Nanobody variants against a Toprim domain-containing protein

A phenylalanine set among the charged side chains of a helix was the most distinctive residue of this site on the target, a Toprim domain-containing protein from a Nitrososphaerota archaeon. All structures and binding effects described here were computed, and none was measured.

Target sequence: MQVEDRKTSERKFAEFAEFLKEFVTELNRLGADGWVVLVEGARDVSAMRDVGYKGRIVSIAAAKGSESRLANSKTVVIMTDLDREGRRLAARYAKALTHRGLAVSLDQRRRLLAASRGVFRHIENLKRFSYLMADVEI

Starting nanobody (VHH) sequence: QLQLVESGGGLVQAGGSLRLSCTASGSTIIMGWFRQGPGKEREFVAVILGAFGITYYVDSVKGRFTISRDNAKNTLYLQMNSLKSEDTAVYYCAANTDAWSPVDYWGKGTRVTVSS

Computed backbone of the complex, before any changes:
Amino acid sequence: MQVEDRKTSERKFAEFAEFLKEFVTELNRLGADGWVVLVEGARDVSAMRDVGYKGRIVSIAAAKGSESRLANSKTVVIMTDLDREGRRLAARYAKALTHRGLAVSLDQRRRLLAASRGVFRHIENLKRFSYLMADVEI
Amino acid sequence: QLQLVESGGGLVQAGGSLRLSCTASGSTIIMGWFRQGPGKEREFVAVILGAFGITYYVDSVKGRFTISRDNAKNTLYLQMNSLKSEDTAVYYCAANTDAWSPVDYWGKGTRVTVSS
């Protein structure tokens, strides 16, 4: 591995670190505005908390009929995993929730996917970067 | 096998300064400092990315601590100024060899005690 390749990887990681701070800040503003984050499982909830998300969050795996757990919500950020299955789930839930009259955002998932640069594909993987976010506040 | 050896810990009065050092036996990408206070879990203090020198700090030390690195000596530093009793901890040097990997290499630590 050449020095230039290492420097390129380090630069891309530094860009990701700055993105992650802004991303969590944006999610917390949405949470304060009543948005709910929807993730796949309990490990994803834990990872989102570890990086400093403080708003409402619901997991698909924990909720039989997760639409009912979102019944008091009008606005949902879908944050399924960044792989093909996660994309399929995001599309499925976006369709179902929109049919029920909820506003759905896929923008945050799309931005995270781009920022990951293919290095990780699961929301739970954010836990490995939590040390960069130790002091993010609401 | 990457080895990290810390030095520079000691007893210092509140308001004082101390400089920690950590020498790495080989190439690293991310290097940083973590600390564990009495009865507390280990917490992040500061990190520096090798090639570009980009730094991040926990809020409680911003403006008081400065992380730096001497690549020629494979040595990481932590300049700690305006020390408070809350800074009392064992300070650990930590590193990885790939920016996107977990920080997996750890020193044995150096103790810092801040007396009031």
């Amino acid at each position: 591995m050449q020095v230039e390749d290492r420097k390129t990887s380090e630069r891309k990681f530094a860009e990701f670190a700055e993105f992650l701070k802004e991303f969590v800040t944006e999610l917390n503003r949405l949470g304060a505005d009543g948005w709910v984050v929807l993730v796949e499982g309990a490990r994803d909830v834990s990872a989102m908390r570890d990086v400093g998300y403080k708003g409402r969050i619901v997991s698909i795996a924990a909720a039989k009929g997760s639409e009912s757990r979102l019944a008091n919500s009008k606005t949902v950020v879908i944050m399924t995993d960044l792989d093909r299955e996660g994309r399929r789930l995001a599309a499925r839930y976006a369709k179902a929730l929109t049919h029920r009259g909820l506003a759905v955002s896929l923008d945050q998932r799309r931005r995270l996917l781009a920022a990951s640069r293919g290095v990780f594909r699961h929301i739970e993987n954010l836990k490995r970067f939590s040390y960069l976010m130790a002091d993010v506040e609401i | 096998q990457l080895q990290l050896v810390e030095s520079g810990g000691g007893l210092v009065q509140a308001g004082g300064s101390l400089r920690l050092s950590c020498t790495a036996s080989g190439s690293t990408i991310i290097m940083g400092w973590f600390r564990q206070g009495p009865g507390k879990e280990r917490e992040f203090v500061a990190v520096i990315l090798g090639a570009f020198g980009i730094t991040y700090y926990v809020d409680s030390v911003k403006g008081r601590f400065t992380i730096s690195r001497d690549n020629a000596k494979n040595t990481l530093y932590l300049q700690m100024n305006s020390l408070k009793s809350e800074d009392t901890a064992v300070y650990y040097c930590a590193a990885n060899t790939d920016a996107w990997s977990p920080v997996d290499y750890w020193g044995k630590g150096t103790r810092v005690t801040v007396s009031s």

Residues were numbered sequentially along each chain, without an antibody numbering scheme. Each variant carried one mutation in the template, meaning the best nanobody design up to that point.

1. As a result of W100E, predicted affinity toward the target was lost. The binder's Trp100 had lain against target Lys12, Phe13, Phe16, Val119 and Phe129, with a backbone hydrogen bond to Arg128. The glutamate variant could not be placed reliably on the target. A carboxylate was probably a poor substitute for a broad ring in such nonpolar surroundings, and the template kept Trp100.

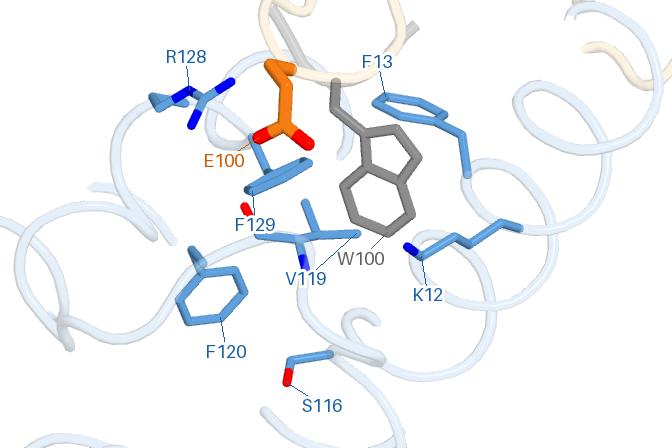
W100E, with the old side chain in gray, the new one in orange and target residues in blue, including Phe13, Val119 and Phe129. In every panel, a dashed line is a polar contact in that particular model; a bond that most other predictions lack is treated as absent in the text.

2. For F52Y, the predicted outcome was essentially no change in affinity. The binder's Phe52 had rested against target Glu10 and Arg11, whereas tyrosine met Lys7 and Arg11. Exchanging one charged neighbor for another appeared to be an even trade, and the template was unchanged.

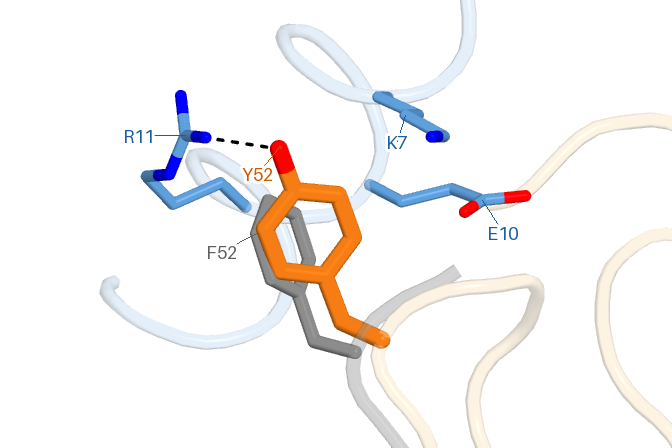
F52Y beside target Lys7, Glu10 and Arg11.

3. The V103L variant looked like a better binder than the template in the predictions. Valine and leucine both contacted target Tyr131, so no new partner accounted for the gain. Leucine's longer reach may have let it fit more closely against the aromatic ring. V103L was carried forward.

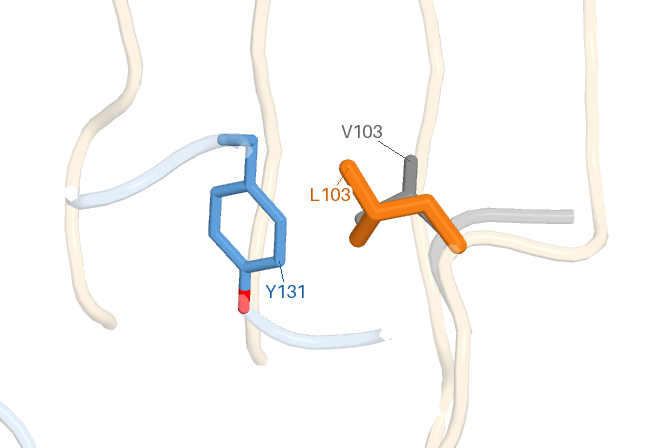
V103L beside target Tyr131.

4. As a result of W100L, a large amount of predicted affinity was lost. In this template the binder's Trp100 touched target Phe120 as well as its earlier partners, while the leucine variant gave no dependable bound structure. Taken with W100E, this suggested that nonpolar character alone was insufficient, and that the patch needed the size and flat face of the indole. Trp100 stayed.

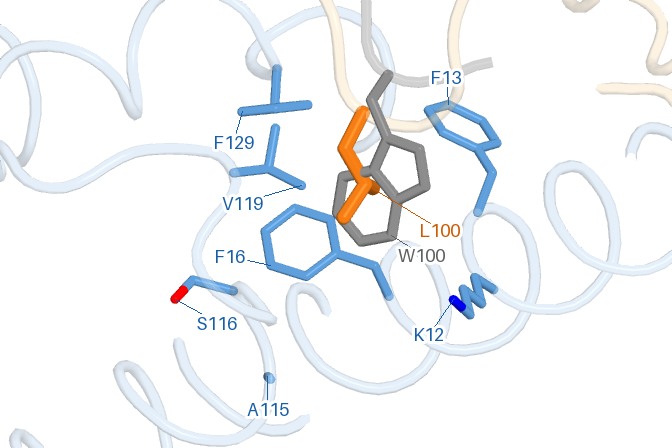
W100L among target residues including Phe13, Phe16, Val119 and Phe129.

5. For F52T, the predicted outcome was a gain of affinity. Where phenylalanine had leaned on target Glu10 and Arg11, threonine sat against Lys7 and Glu10 and made both side-chain and backbone hydrogen bonds to Glu10. The binder's Leu49 also reached that glutamate, Gly50 formed a backbone hydrogen bond to it, and Ala51 met target Arg6. The binder's Tyr56 lost its hydrogen bond to target Glu18 and its contact with Lys21. A small hydroxyl-bearing side chain seemed to let the loop settle around Glu10. F52T joined V103L in the template.

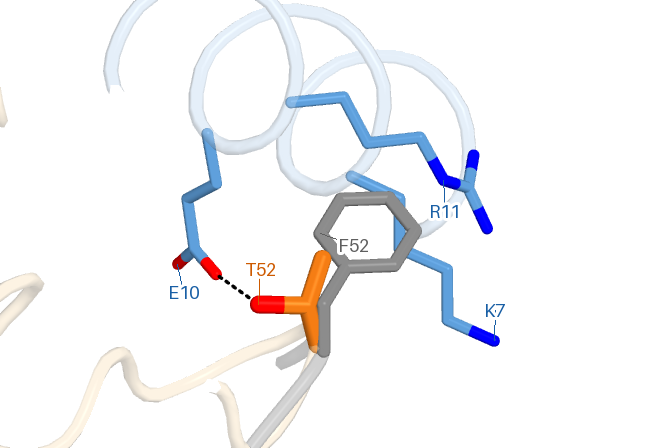
F52T near target Lys7, Glu10 and Arg11, with the old binder superimposed on the new pose.

6. The L49I variant was modelled as a worse binder than the template. The binder's Leu49 had touched target Glu10, whereas isoleucine lay against Phe13 and Ala14. The binder's Tyr56 picked up target Ala17 and Lys21, but its Gly50 lost the hydrogen bond to Glu10, and its Ala51 and Thr52 parted from target Arg6 and Lys7, respectively. Branching nearer the backbone may have unsettled the loop. Leu49 was retained.

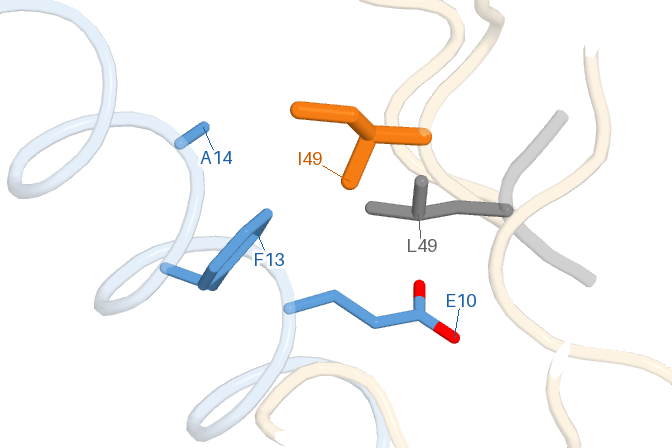
L49I beside target Glu10, Phe13 and Ala14.

7. As a result of L103N, predicted affinity fell sharply. The binder's Leu103 had rested on target Tyr131, but asparagine held no lasting contact, and binder Val47 also left that ring. Target Arg128 exchanged its contacts with binder Trp100 and Pro102 for a backbone hydrogen bond with Ser101 and a salt bridge with Asp104. These polar links apparently could not make up for the lost nonpolar cover on Tyr131. The template kept Leu103.

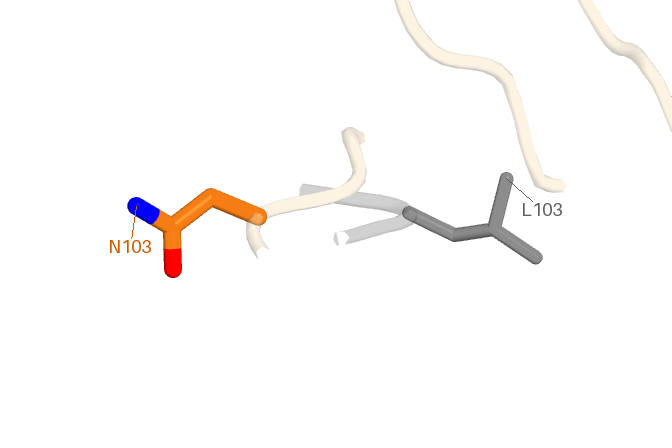
L103N, with the old binder superimposed on the new pose and no target residue near enough to be drawn.

8. For I30L, the computed outcome was about the same affinity. The binder's Ile30 had contacted target Phe13, while leucine only grazed Phe13 and Tyr131. Elsewhere, binder Tyr56 gained target Ala17. The position seemed to tolerate either isomer, and Ile30 remained.

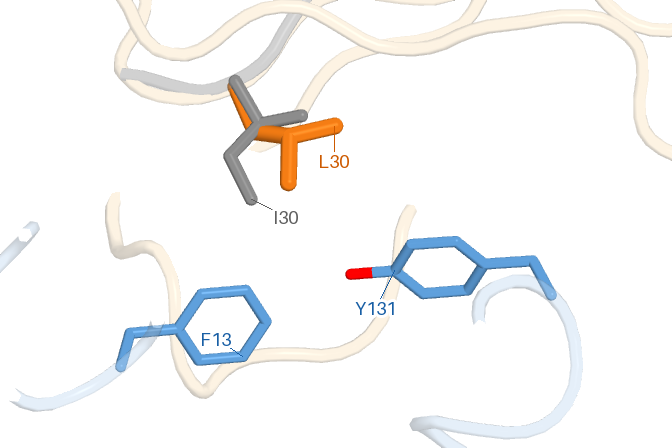
I30L with target Phe13 and Tyr131.

9. The G50V variant looked like neither a better nor a worse binder than the template in the predictions. Glycine and valine both made a backbone hydrogen bond to target Glu10, and the added side chain found no partner. The position probably contributed through its main chain. Gly50 was kept.

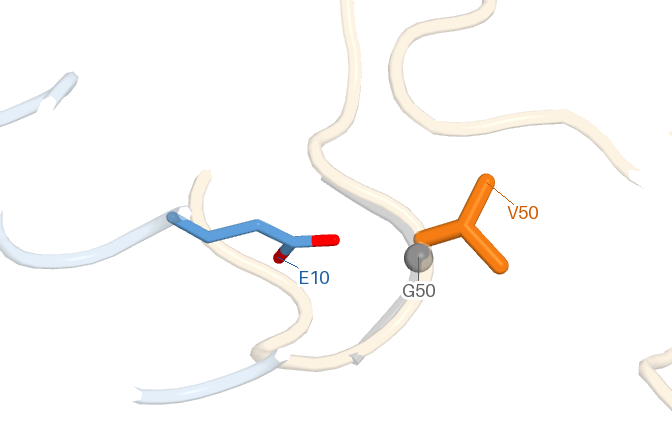
G50V beside target Glu10.

10. As a result of T52D, computed affinity toward the target was lost. The binder's Thr52 had touched target Lys7 and hydrogen-bonded to Glu10, whereas aspartate made no persistent contact. Binder Leu49 and Gly50 also let go of Glu10, and binder Phe44 left target Tyr131. New contacts from Leu49 to target Ala14, and from binder Tyr56 to target Ala17 and Glu18, did not compensate. Repulsion between the aspartate and Glu10 was a likely cause. Thr52 stayed.

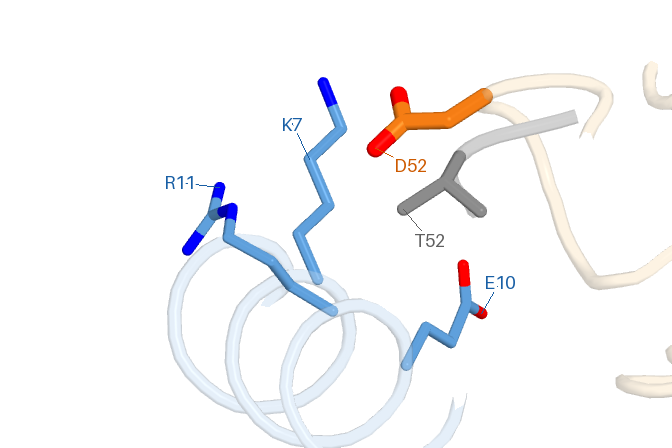
T52D with target Lys7, Glu10 and Arg11.

11. For A99L, the predicted outcome was a gain of affinity. The binder's Ala99 had reached only target Phe13, while leucine spanned Ser9, Glu10 and Phe13. Binder Ile29 lost its contacts with target Arg6 and Glu10, but broader coverage of the helix beside Phe13 apparently outweighed this. A99L was carried forward with F52T/V103L.

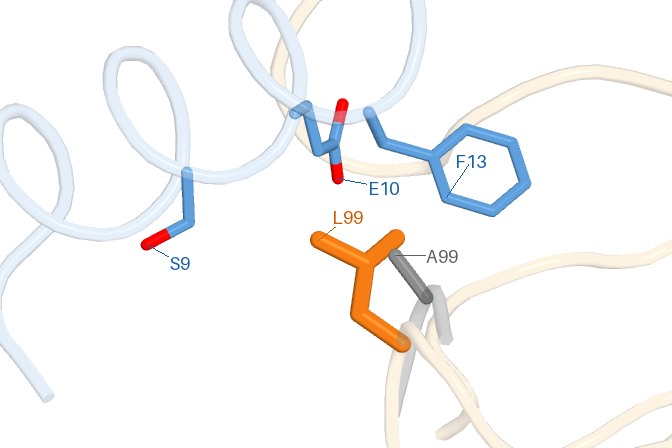
A99L beside target Ser9, Glu10 and Phe13.

12. The L99R variant was predicted to be a far worse binder than the template. Arginine still touched target Ser9 and Glu10 and added a hydrogen bond to Ser9, but it lost leucine's contact with Phe13. No salt bridge to Glu10 appeared. Giving up the aromatic contact and confining a charge at the interface may both have been costly. Leu99 was retained.

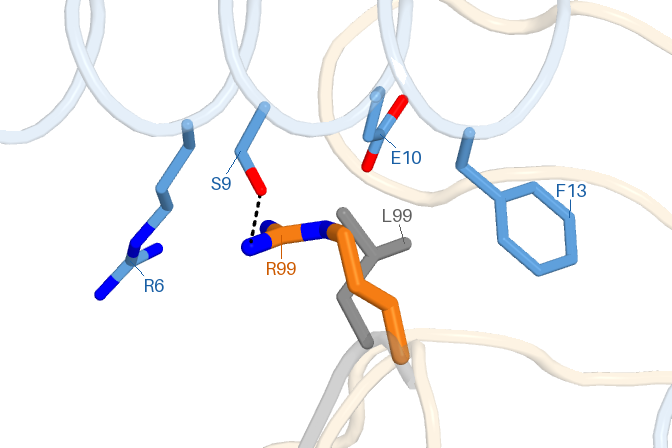
L99R with target Arg6, Ser9, Glu10 and Phe13.

13. As a result of A51S, predicted affinity was neither gained nor lost. Like the binder's Ala51, serine lay against target Arg6 and Lys7 and made a backbone hydrogen bond to Glu10. Its hydroxyl added no contact, and the template kept alanine.

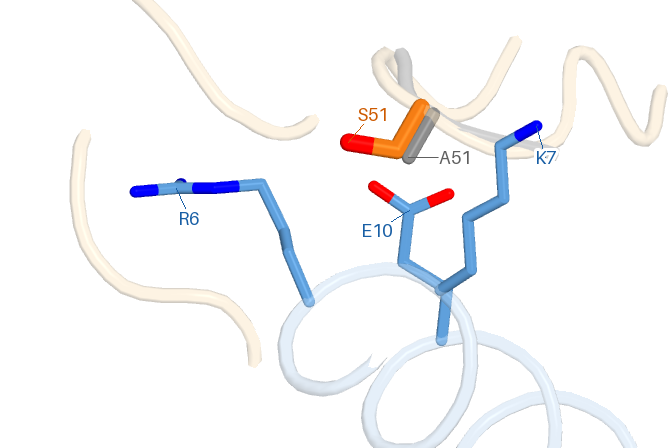
A51S beside target Arg6, Lys7 and Glu10.

14. For A51Y, the predicted outcome was no appreciable change in affinity. Tyrosine preserved alanine's contacts, hydrogen-bonded to target Arg6 and leaned on Glu10, while binder Tyr56 gained target Ala14. The contacts did not explain why these additions brought no benefit. Ala51 again remained.

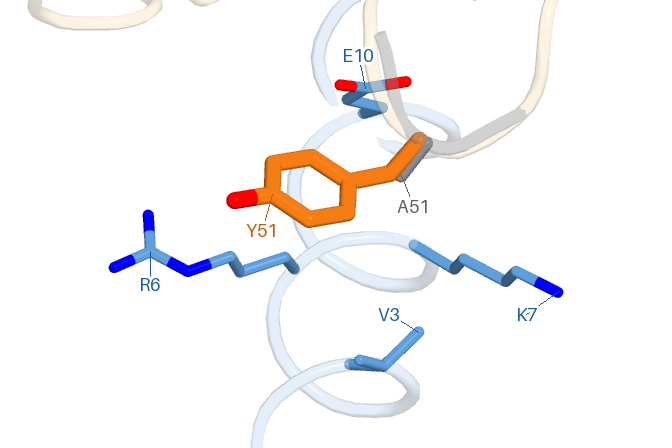
A51Y with target Val3, Arg6, Lys7 and Glu10.

15. The P102T variant was modelled as neither a better nor a worse binder than the template. Proline and threonine both rested against target Arg128, which suggested that this contact did not require the proline ring. The mutation was not carried forward.

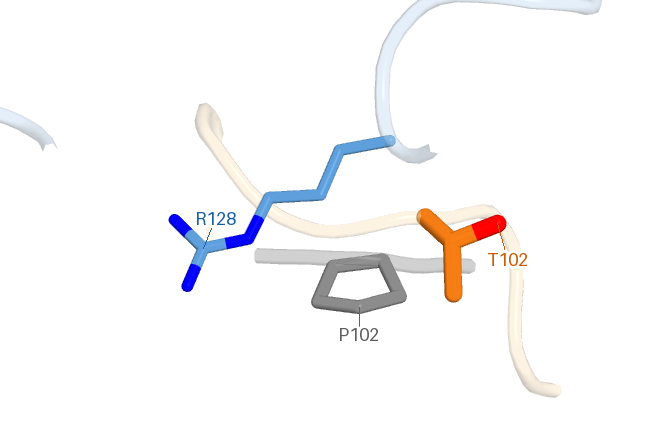
P102T beside target Arg128.

The best design overall was F52T/A99L/V103L. It was predicted to bind far better than the starting nanobody, and its interface was modelled with confidence.

Final sequence: QLQLVESGGGLVQAGGSLRLSCTASGSTIIMGWFRQGPGKEREFVAVILGATGITYYVDSVKGRFTISRDNAKNTLYLQMNSLKSEDTAVYYCAANTDLWSPLDYWGKGTRVTVSS

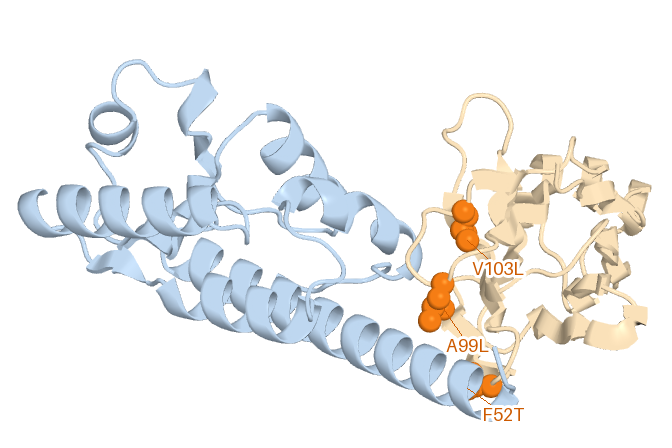
The whole final complex, with the target in pale blue, the binder in pale orange and the F52T/A99L/V103L side chains as orange spheres.

Against this target, the predictions favored a nonpolar core bordered by a hydrogen-bonding loop. In the core, binder Trp100 supplied a large aromatic face for the patch formed by target Phe13, Phe16, Val119 and Phe129, while binder Leu99 and Ile30 added aliphatic cover around Phe13. Target Tyr131 was best served by leucine at binder position 103, alongside Phe34, Phe44 and Val47. Around target Glu10, the preferred binder loop had leucine at 49, backbone hydrogen bonds at 50 and 51, and the small, neutral hydroxyl side chain of threonine at 52.

Binder positions 30, 50, 51 and 102 accepted the mutations tried without clear predicted benefit or cost. The predictions disfavored replacing Trp100 with glutamate or leucine, and likewise isoleucine at 49, an acidic aspartate at 52, a charged arginine at 99 and a polar asparagine at 103.